Tuning a minibinder against a fungal RNase III domain-containing protein

The surface covered by this binder lies near the N-terminus of an RNase III domain-containing protein from Drepanopeziza brunnea f. sp. 'multigermtubi'. A helix there exposes proline, alanine and leucine side chains, bordered by polar and charged residues, while nearby loops and the start of another helix complete the site. The 74-residue minibinder met it with its second and third helices and the loop between them. All structures and outcomes described here were computed, and none came from measurement.

Target sequence: MPSRKTKKSRSPAARLESQQELESLLGYAFKDPRLLQEALQSAGNGVTKIGDHGILDGNKRLAMLGDGILSTVILCNWYHKRHETRCTGSRDMAQLACNRHLVQCGRNCGLEKYINKHRAFVNGEVPPVTMSATVEALIGAVFLDSGKRHDAAELAMKGLGVI

Starting binder sequence: MTSRELRARQLAEIEAAIRILREIRAKGELDSELRATLRILEEMRDDDEPYDEDDFRKFISMLRDLLEEYRRRQ

Computed backbone of the complex, before any changes:
């Protein structure tokens, strides 16, 4: 059975425009554009591969990686503030890594228009869980594509307004 | 025009563009925009259905602009 895709997902012009806009936002130029495209796939949208690159559960794996990288960057920045208390490190994490903050960042950047949504919700607002996962997945994609560079991930976090 | 005929015309343009971009890649001169364009073209070549013609024309226009910019840098 053929996969069901929205008209937007089959627009080469829209894909190239999105690539250009997102690279400008993130301050990062992708070596492998498939990583960027994977980060934009909401779970359950029916997409199982991008070119020859298989994906299993939308952007959830990239989001899991991105959550770890985001946490590391936040804590590294806290550590360098002249050894503030462990409580302030935990507070920074609670404020900057929380899903509510990440959702707000994604909405402020207008990420909704780039996300390949679940077909059942194509006309609806992007759910908060999808938005926060996309923010995290973009960070994870930059980290992987850059060759595991935390400074590239940090710049992308600044572009998204996370930090 | 039949869907098969439209696909054949689009495919000819896609394959010509791929050849040009692969030559630029062989020189080590693809930037990220040209790399993304090449990847998109390769996926389009492998898709059996024709693309919406207005979207296709817009994409080809964007590619042309990128190639003109590349040639200006030569």
């Amino acid at each position: 059975m053929p996969s069901r895709k929205t008209k937007k997902s089959r627009s080469p012009a829209a894909r190239l425009e999105s690539q250009q806009e997102l690279e400008s936002l993130l301050g990062y130029a992708f070596k492998d554009p498939r990583l960027l495209q994977e980060a934009l796939q909401s779970a359950g949208n029916g997409v199982t591969k991008i070119g020859d690159h298989g994906i299993l559960d939308g952007n959830k794996r990239l989001a899991m990686l991105g959550d770890g990288i985001l946490s590391t960057v936040i804590l590294c920045n806290w550590y360098h503030k002249r050894h503030e208390t462990r409580c302030t490190g935990s507070r920074d994490m609670a404020q900057l890594a929380c899903n509510r903050h990440l959702v707000q960042c994604g909405r402020n950047c207008g990420l909704e228009k780039y996300i390949n949504k679940h077909r059942a919700f194509v006309n609806g607002e992007v759910p908060p869980v999808t938005m926060s996962a996309t923010v995290e997945a973009l960070i994870g994609a930059v980290f992987l594509d850059s060759g595991k560079r935390h400074d590239a991930a940090e710049l992308a976090m600044k572009g998204l307004g996370v930090i | 025009m039949t869907s098969r005929e439209l696909r054949a015309r689009q495919l000819a343009e896609i394959e010509a563009a791929i050849r040009i971009l692969r030559e630029i890649r062989a020189k080590g001169e693809l930037d990220s925009e040209l790399r993304a364009t090449l990847r998109i073209l390769e996926e389009m070549r492998d898709d059996d259905e024709p693309y919406d013609e207005d979207d296709f024309r817009k994409f080809i226009s964007m590619l042309r602009d990128l190639l003109e910019e590349y040639r200006r840098r030569q």

Each trial altered the working design, meaning the best binder up to that point, and was compared with it. Substitutions always refer to the binder.

Trial 1 made E33L in the second helix, where the glutamate lay against target Gln20 and hydrogen-bonded to it. Predicted affinity was higher, and the variant became the working design. Leucine gave up the hydrogen bond but rested against both Gln19 and Gln20 of the target. Glutamine has a nonpolar stem beneath its amide, and covering those stems may have been worth more than an exposed polar bond, although contacts also shifted elsewhere.

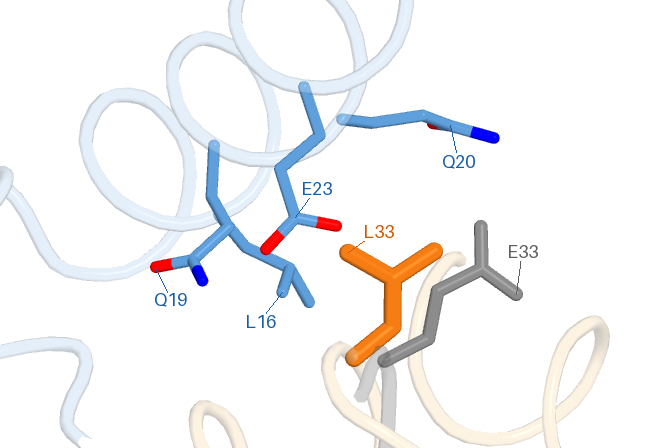
E33L beside target Gln19 and Gln20, with the old side chain in gray, the new one in orange and target residues in blue. Each close-up shows one of several predicted models, with close polar atoms joined by dashes; the description keeps to bonds found in a majority of the models.

Trial 2 tested L33M+D47E. Binder Leu33 touched the two glutamines, and Asp47 in the binder loop formed a salt bridge with target Lys8. Predicted affinity was essentially unchanged, so neither substitution was kept. Methionine retained the glutamine contacts and reached target Leu16, while Glu47 found no lasting partner. Position 33 seems to accept another hydrophobic chain, though a gain and a loss could have cancelled.

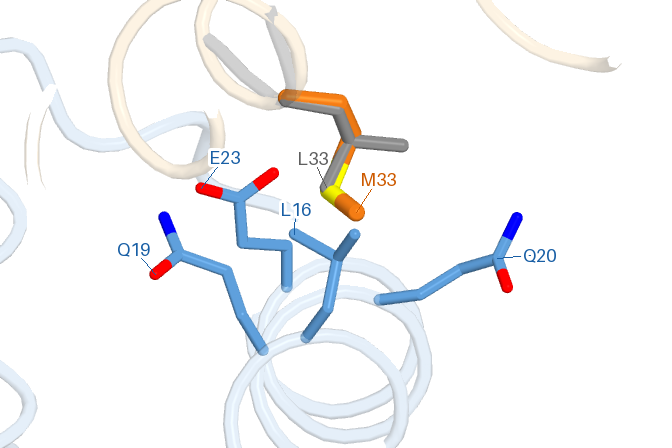
L33M with target Leu16, Gln19 and Gln20.

In trial 3, E49D+M62E changed a loop glutamate with no persistent target contact and a third-helix methionine that covered target Ala13, Leu16 and Glu17. The modelled interface deteriorated sharply. Asp49 only grazed target Lys5, while Glu62 lacked the Leu16 contact and sat close to the negative charge of Glu17. Repulsion and lost hydrophobic cover offer a likely explanation, but the substitutions were not tested separately.

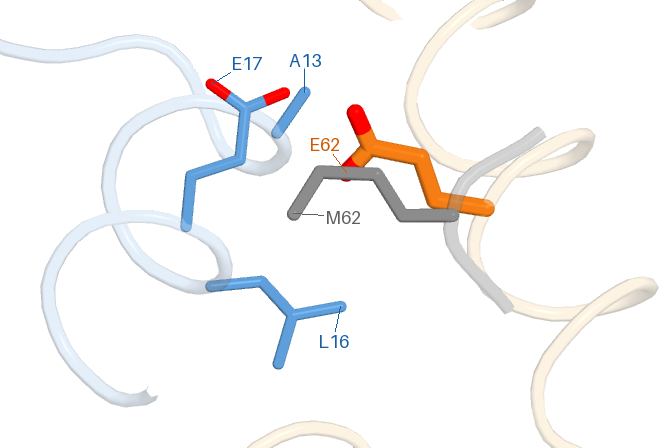
M62E with target Ala13, Leu16 and Glu17.

Trial 4 introduced I40A+E49R, replacing an isoleucine that sat against target Pro12 and Arg15 along with the same loop glutamate. The variant was predicted to bind far worse. It could not be placed reliably on the target, leaving its contacts unknown. Alanine may have left a hollow in the interface, and arginine may have been repelled by the target's basic N-terminal stretch.

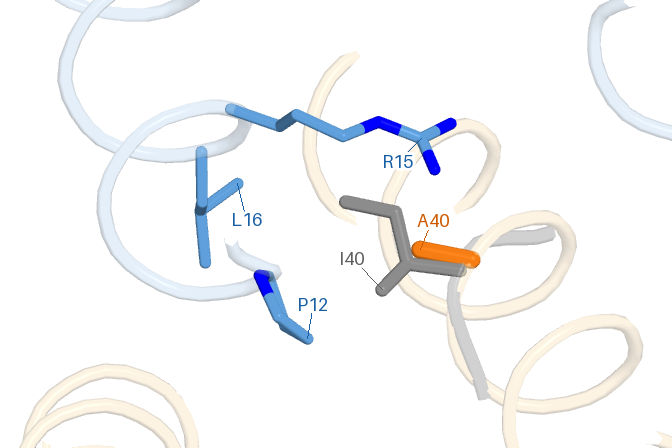
I40A near target Pro12, Arg15 and Leu16, with the variant overlaid on the earlier design's pose.

Trial 5 combined L33E+E43R. Binder Leu33 lay on the glutamine pair, and Glu43 formed a salt bridge with target Arg15 and a hydrogen bond to the backbone of target Gly51. Predicted affinity was much lower, and no dependable binding arrangement emerged. Restoring Glu33 presumably surrendered the earlier gain, while reversing the charge at position 43 would set one arginine against another.

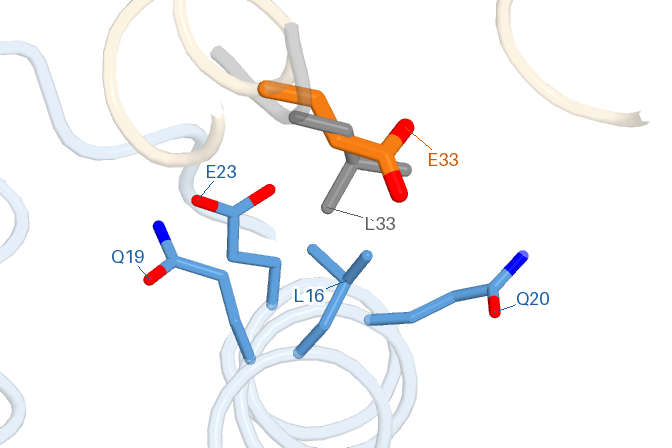
L33E near target Gln19 and Gln20, with the variant superimposed on the earlier design's pose.

Trial 6 applied E43R+E49R to the glutamate paired with target Arg15 and the unpaired one in the loop. Together they were predicted to destabilize the complex severely. Again the binder's position was too uncertain to read contacts. Adding positive charge opposite a basic surface is a plausible cause, though neither arginine was ever tried alone.

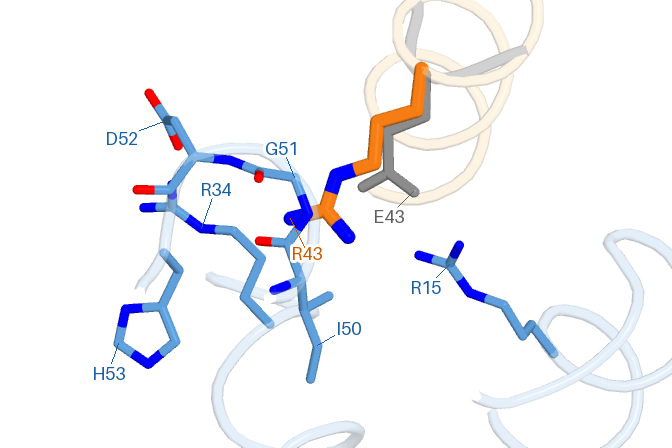
E43R near target Arg15, Arg34 and Gly51, with the variant overlaid on the earlier design's pose.

Trial 7 made A36W at a second-helix alanine nestled against target Gln19 and Pro33. Predicted affinity was lower. Tryptophan kept those neighbours, reached target Leu16 and Gln37, and hydrogen-bonded to the backbone of target Arg15. The binder loop gained bonds to target Arg10, but binder Arg39 lost its contact with Pro33, and Glu43 its hold on target Gly51. The bulky ring probably shifted how the helix sat, a reminder that extra contacts need not mean a better fit.

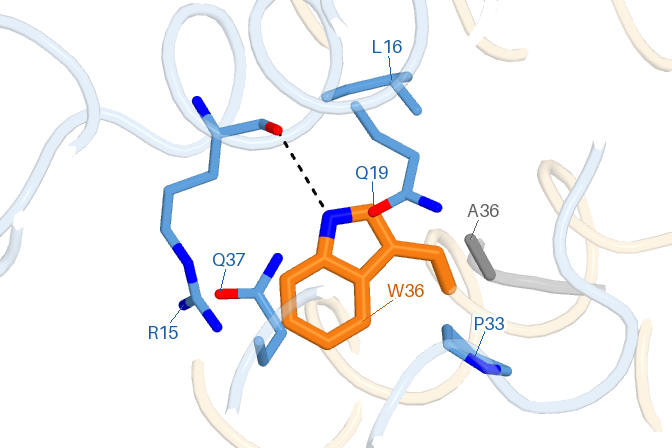
A36W among target Arg15, Leu16, Gln19, Pro33 and Gln37.

In trial 8, R35H replaced an arginine that only brushed target Phe30 and Lys31. This design was predicted to bind worse. Histidine settled against target Pro33, but binder Glu43 lost its hydrogen bond to target Gly51, and binder Asp47 its salt bridge to target Lys8. Those distant losses may have mattered, since the local contacts do not explain the result.

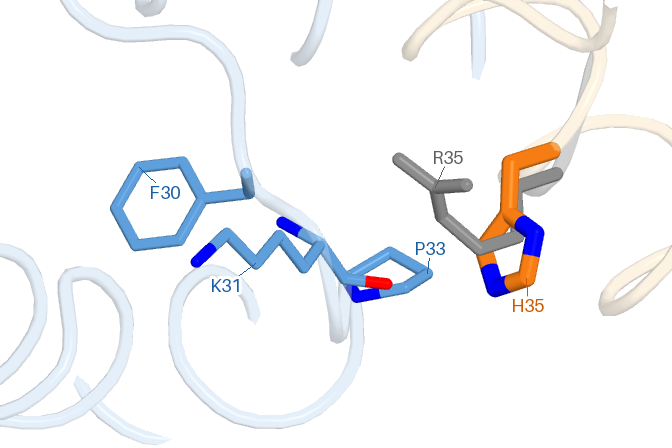
R35H with target Phe30, Lys31 and Pro33.

Trial 9 tested T37S+R39L in the second helix. Binder Thr37 lightly touched target Leu16, and Arg39 lay against target Pro33 and Arg34, close to the latter's positive charge. The modelled interface improved greatly, and both substitutions joined E33L in the working design. Ser37 still only skimmed Leu16, while Leu39 preserved the packing without the charge. Elsewhere, binder Ile40 regained contact with Leu16, and Asp47 switched from target Lys8 to Arg10. Relief of repulsion is the likeliest reason, although the serine's share cannot be separated out.

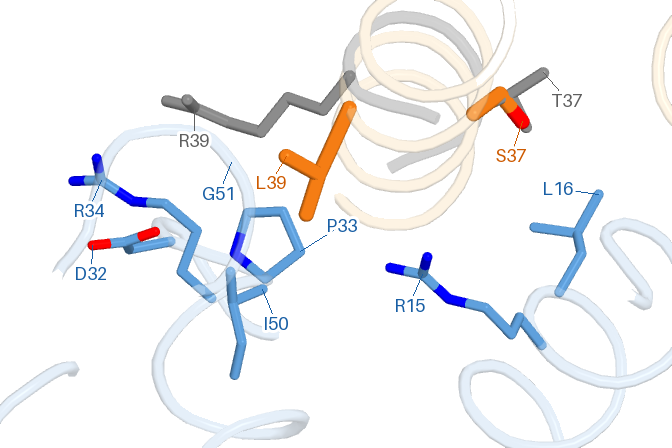
T37S+R39L with target Leu16, Pro33 and Arg34.

Trial 10 introduced D48E+F59V. Binder Asp48 had no regular partner on the target, whereas Phe59 in the third helix covered target Pro12, Ala13 and Leu16. The pair was predicted to destabilize the complex. Glu48 remained unengaged, valine fell short of Leu16, and the binder loop lost its salt bridge and backbone hydrogen bonds to target Arg10. A smaller side chain probably covered the hydrophobic patch less well.

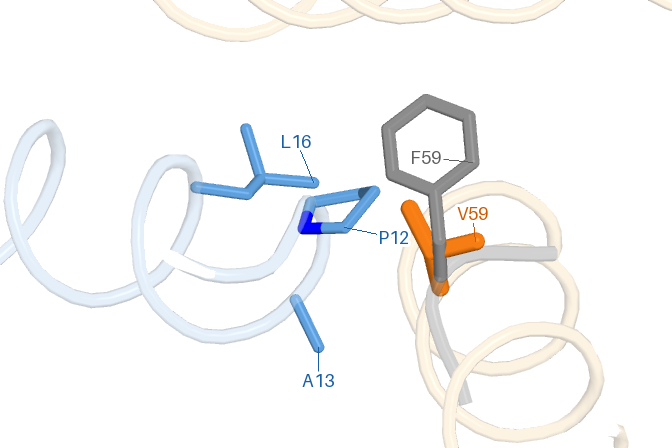
F59V with target Pro12, Ala13 and Leu16.

Trial 11 combined I40N+D55Y. Binder Ile40 now touched target Pro12, Arg15 and Leu16, and Asp55 in the third helix hydrogen-bonded to target Ser11. Predicted affinity fell steeply, with no trustworthy placement of the binder. Asparagine would bring a polar group onto a largely nonpolar surface, and tyrosine might crowd Ser11, so either could have been responsible.

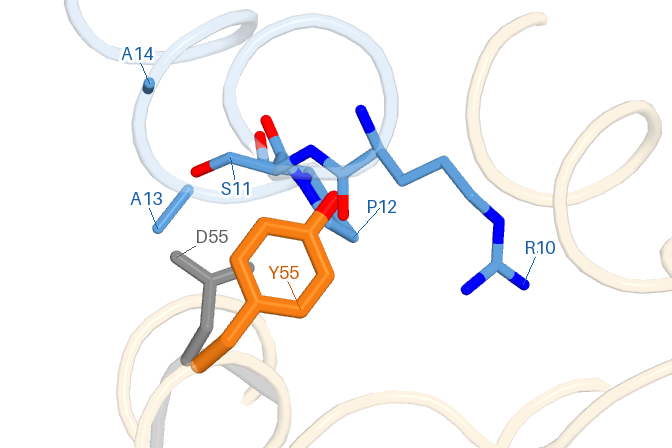
D55Y near target Ser11, Pro12 and Ala13, with the variant superimposed on the earlier design's pose.

In trial 12, E43L replaced the glutamate bonded to target Arg15 and Gly51. The variant was predicted to bind about equally well and was not adopted. Leucine made only glancing contact with those residues, while binder Leu39 reached target Ile50 and binder Asp55 reached target Pro12. The salt bridge thus appeared dispensable, perhaps because water weakens exposed charge pairs or because the new packing compensated.

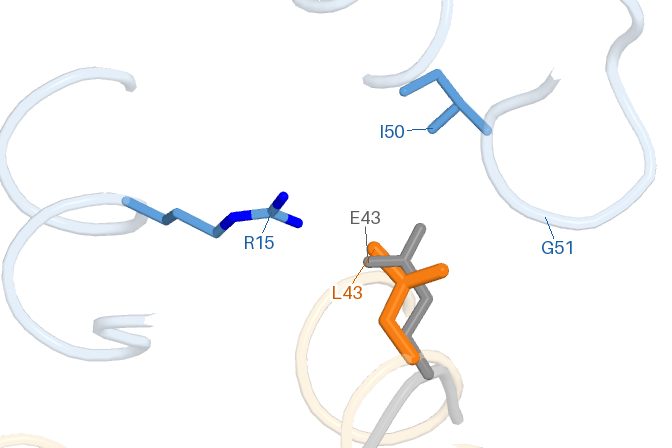
E43L with target Arg15, Ile50 and Gly51.

Trial 13 made L39Q, where leucine rested on target Pro33 and Arg34. Predicted affinity held steady, and the working design kept its leucine. Glutamine contacted the same two residues. That a neutral polar chain served equally well suggests that avoiding positive charge matters more here than being hydrophobic.

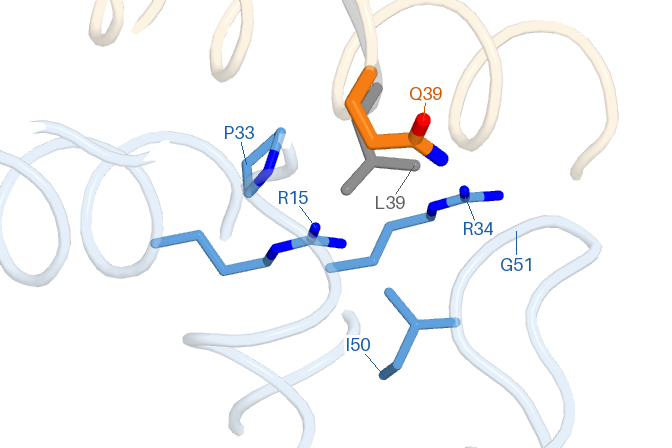
L39Q with target Pro33 and Arg34.

Trial 14 tested L33N+S37E, changing the leucine on target Gln19 and Gln20 and the serine at the edge of target Leu16. The result was a far lower predicted affinity. Asn33 kept only faint contacts, and Glu37 pressed against Leu16. Lost packing on the glutamines and a charge placed against a hydrophobic side chain could both have contributed.

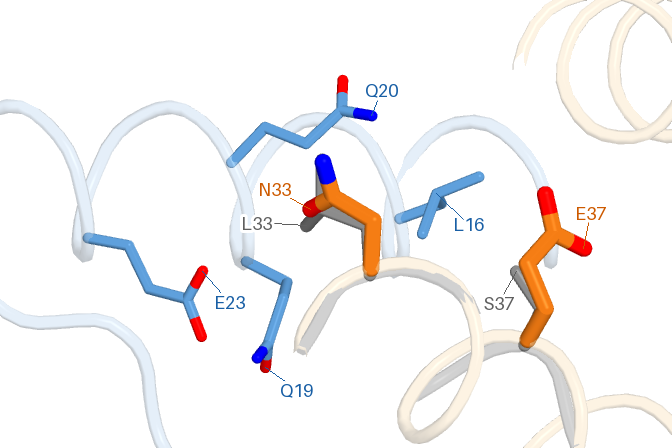
L33N+S37E with target Leu16, Gln19, Gln20 and Glu23.

Trial 15 introduced K58R+L66I in the third helix. Binder Lys58 touched target Ala13 and formed a salt bridge with target Glu17, while Leu66 met target Leu16. The modelled interface neither improved nor deteriorated appreciably, and the working design stood. Both new residues reproduced their predecessors' contacts, probably because charge was conserved at one position and hydrophobic bulk at the other.

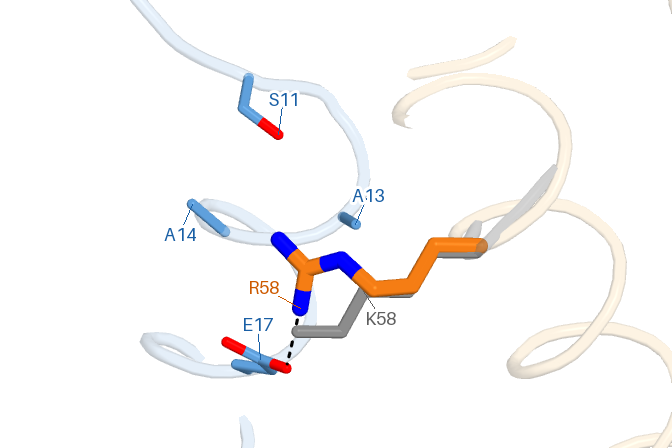
K58R with target Ala13 and Glu17.

In trial 16, I40Q+F59I altered the isoleucine on target Pro12, Arg15 and Leu16 and the phenylalanine on target Pro12, Ala13 and Leu16. This variant was predicted to bind much worse. Gln40 retained only Pro12, Ile59 kept the phenylalanine's neighbours, and the binder loop lost its bonds to target Arg10. Thinner hydrophobic cover would fit every variant at these two positions, though each came with a second substitution.

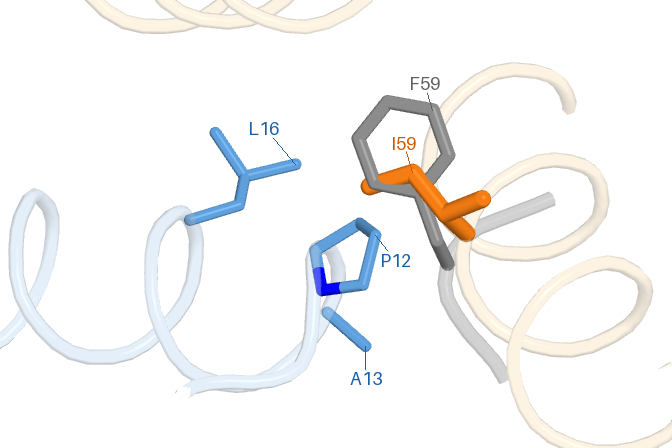
F59I with target Pro12, Ala13 and Leu16.

Trial 17 combined E43D+Y51N. Binder Glu43 engaged target Arg15 and Gly51, and Tyr51 in the loop lay over target Arg10 and Pro12. Predicted affinity was about the same, and the pair was not carried forward. Aspartate kept the salt bridge but no longer reached Gly51, and asparagine scarcely met Pro12. The loop's bonds to Arg10 disappeared as binder Asp47 paired with target Lys8, suggesting that this edge of the interface can rearrange at little cost.

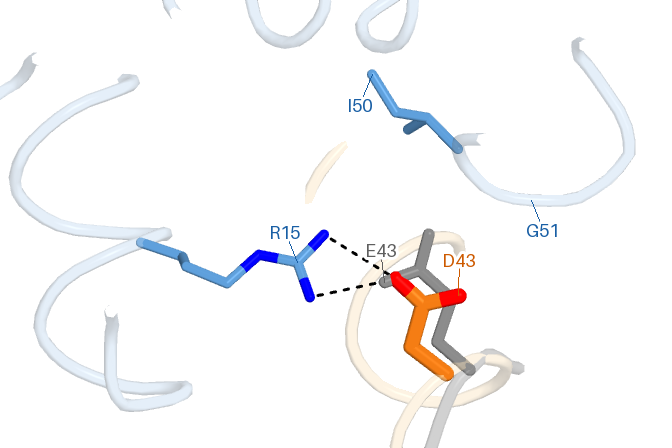
E43D with target Arg15, Ile50 and Gly51.

The best design overall came from trial 9. It carried E33L+T37S+R39L and was predicted to bind far better than the starting binder, with a confidently modelled interface.

Final binder sequence: MTSRELRARQLAEIEAAIRILREIRAKGELDSLLRASLLILEEMRDDDEPYDEDDFRKFISMLRDLLEEYRRRQ

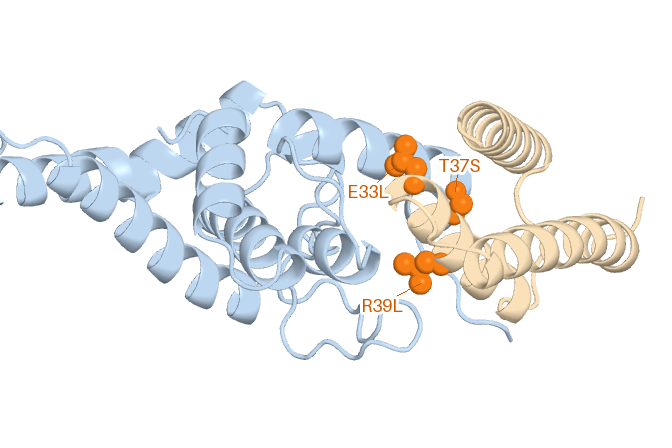
The final complex, with the target in pale blue, the binder in pale orange and the side chains changed by E33L+T37S+R39L as orange spheres.

For this target, the predictions favor a binder that covers Pro12, Ala13 and Leu16 with sizeable hydrophobic side chains. Binder Ile40, Phe59 and Met62 formed that centre, supported by Met44 and Leu66. Beside it, they favor leucine or methionine at binder position 33 against target Gln19 and Gln20, a small residue at 36, and an uncharged one such as leucine or glutamine at 39, next to target Arg34. Arginine was preferred to histidine at 35.

Around the rim, binder Ser32 bonded to target Glu23, Asp55 to target Ser11, and lysine or arginine at 58 to target Glu17. Binder position 43 accepted glutamate, aspartate or leucine, and the loop's bonds to target Arg10 appeared replaceable. The patterns to avoid, inferred mostly from paired substitutions, are smaller or polar residues in the hydrophobic centre, a bulky ring at 36, negative charge at 37 or 62, and positive charge at 39, 43 or 49, where the binder faces the target's arginines.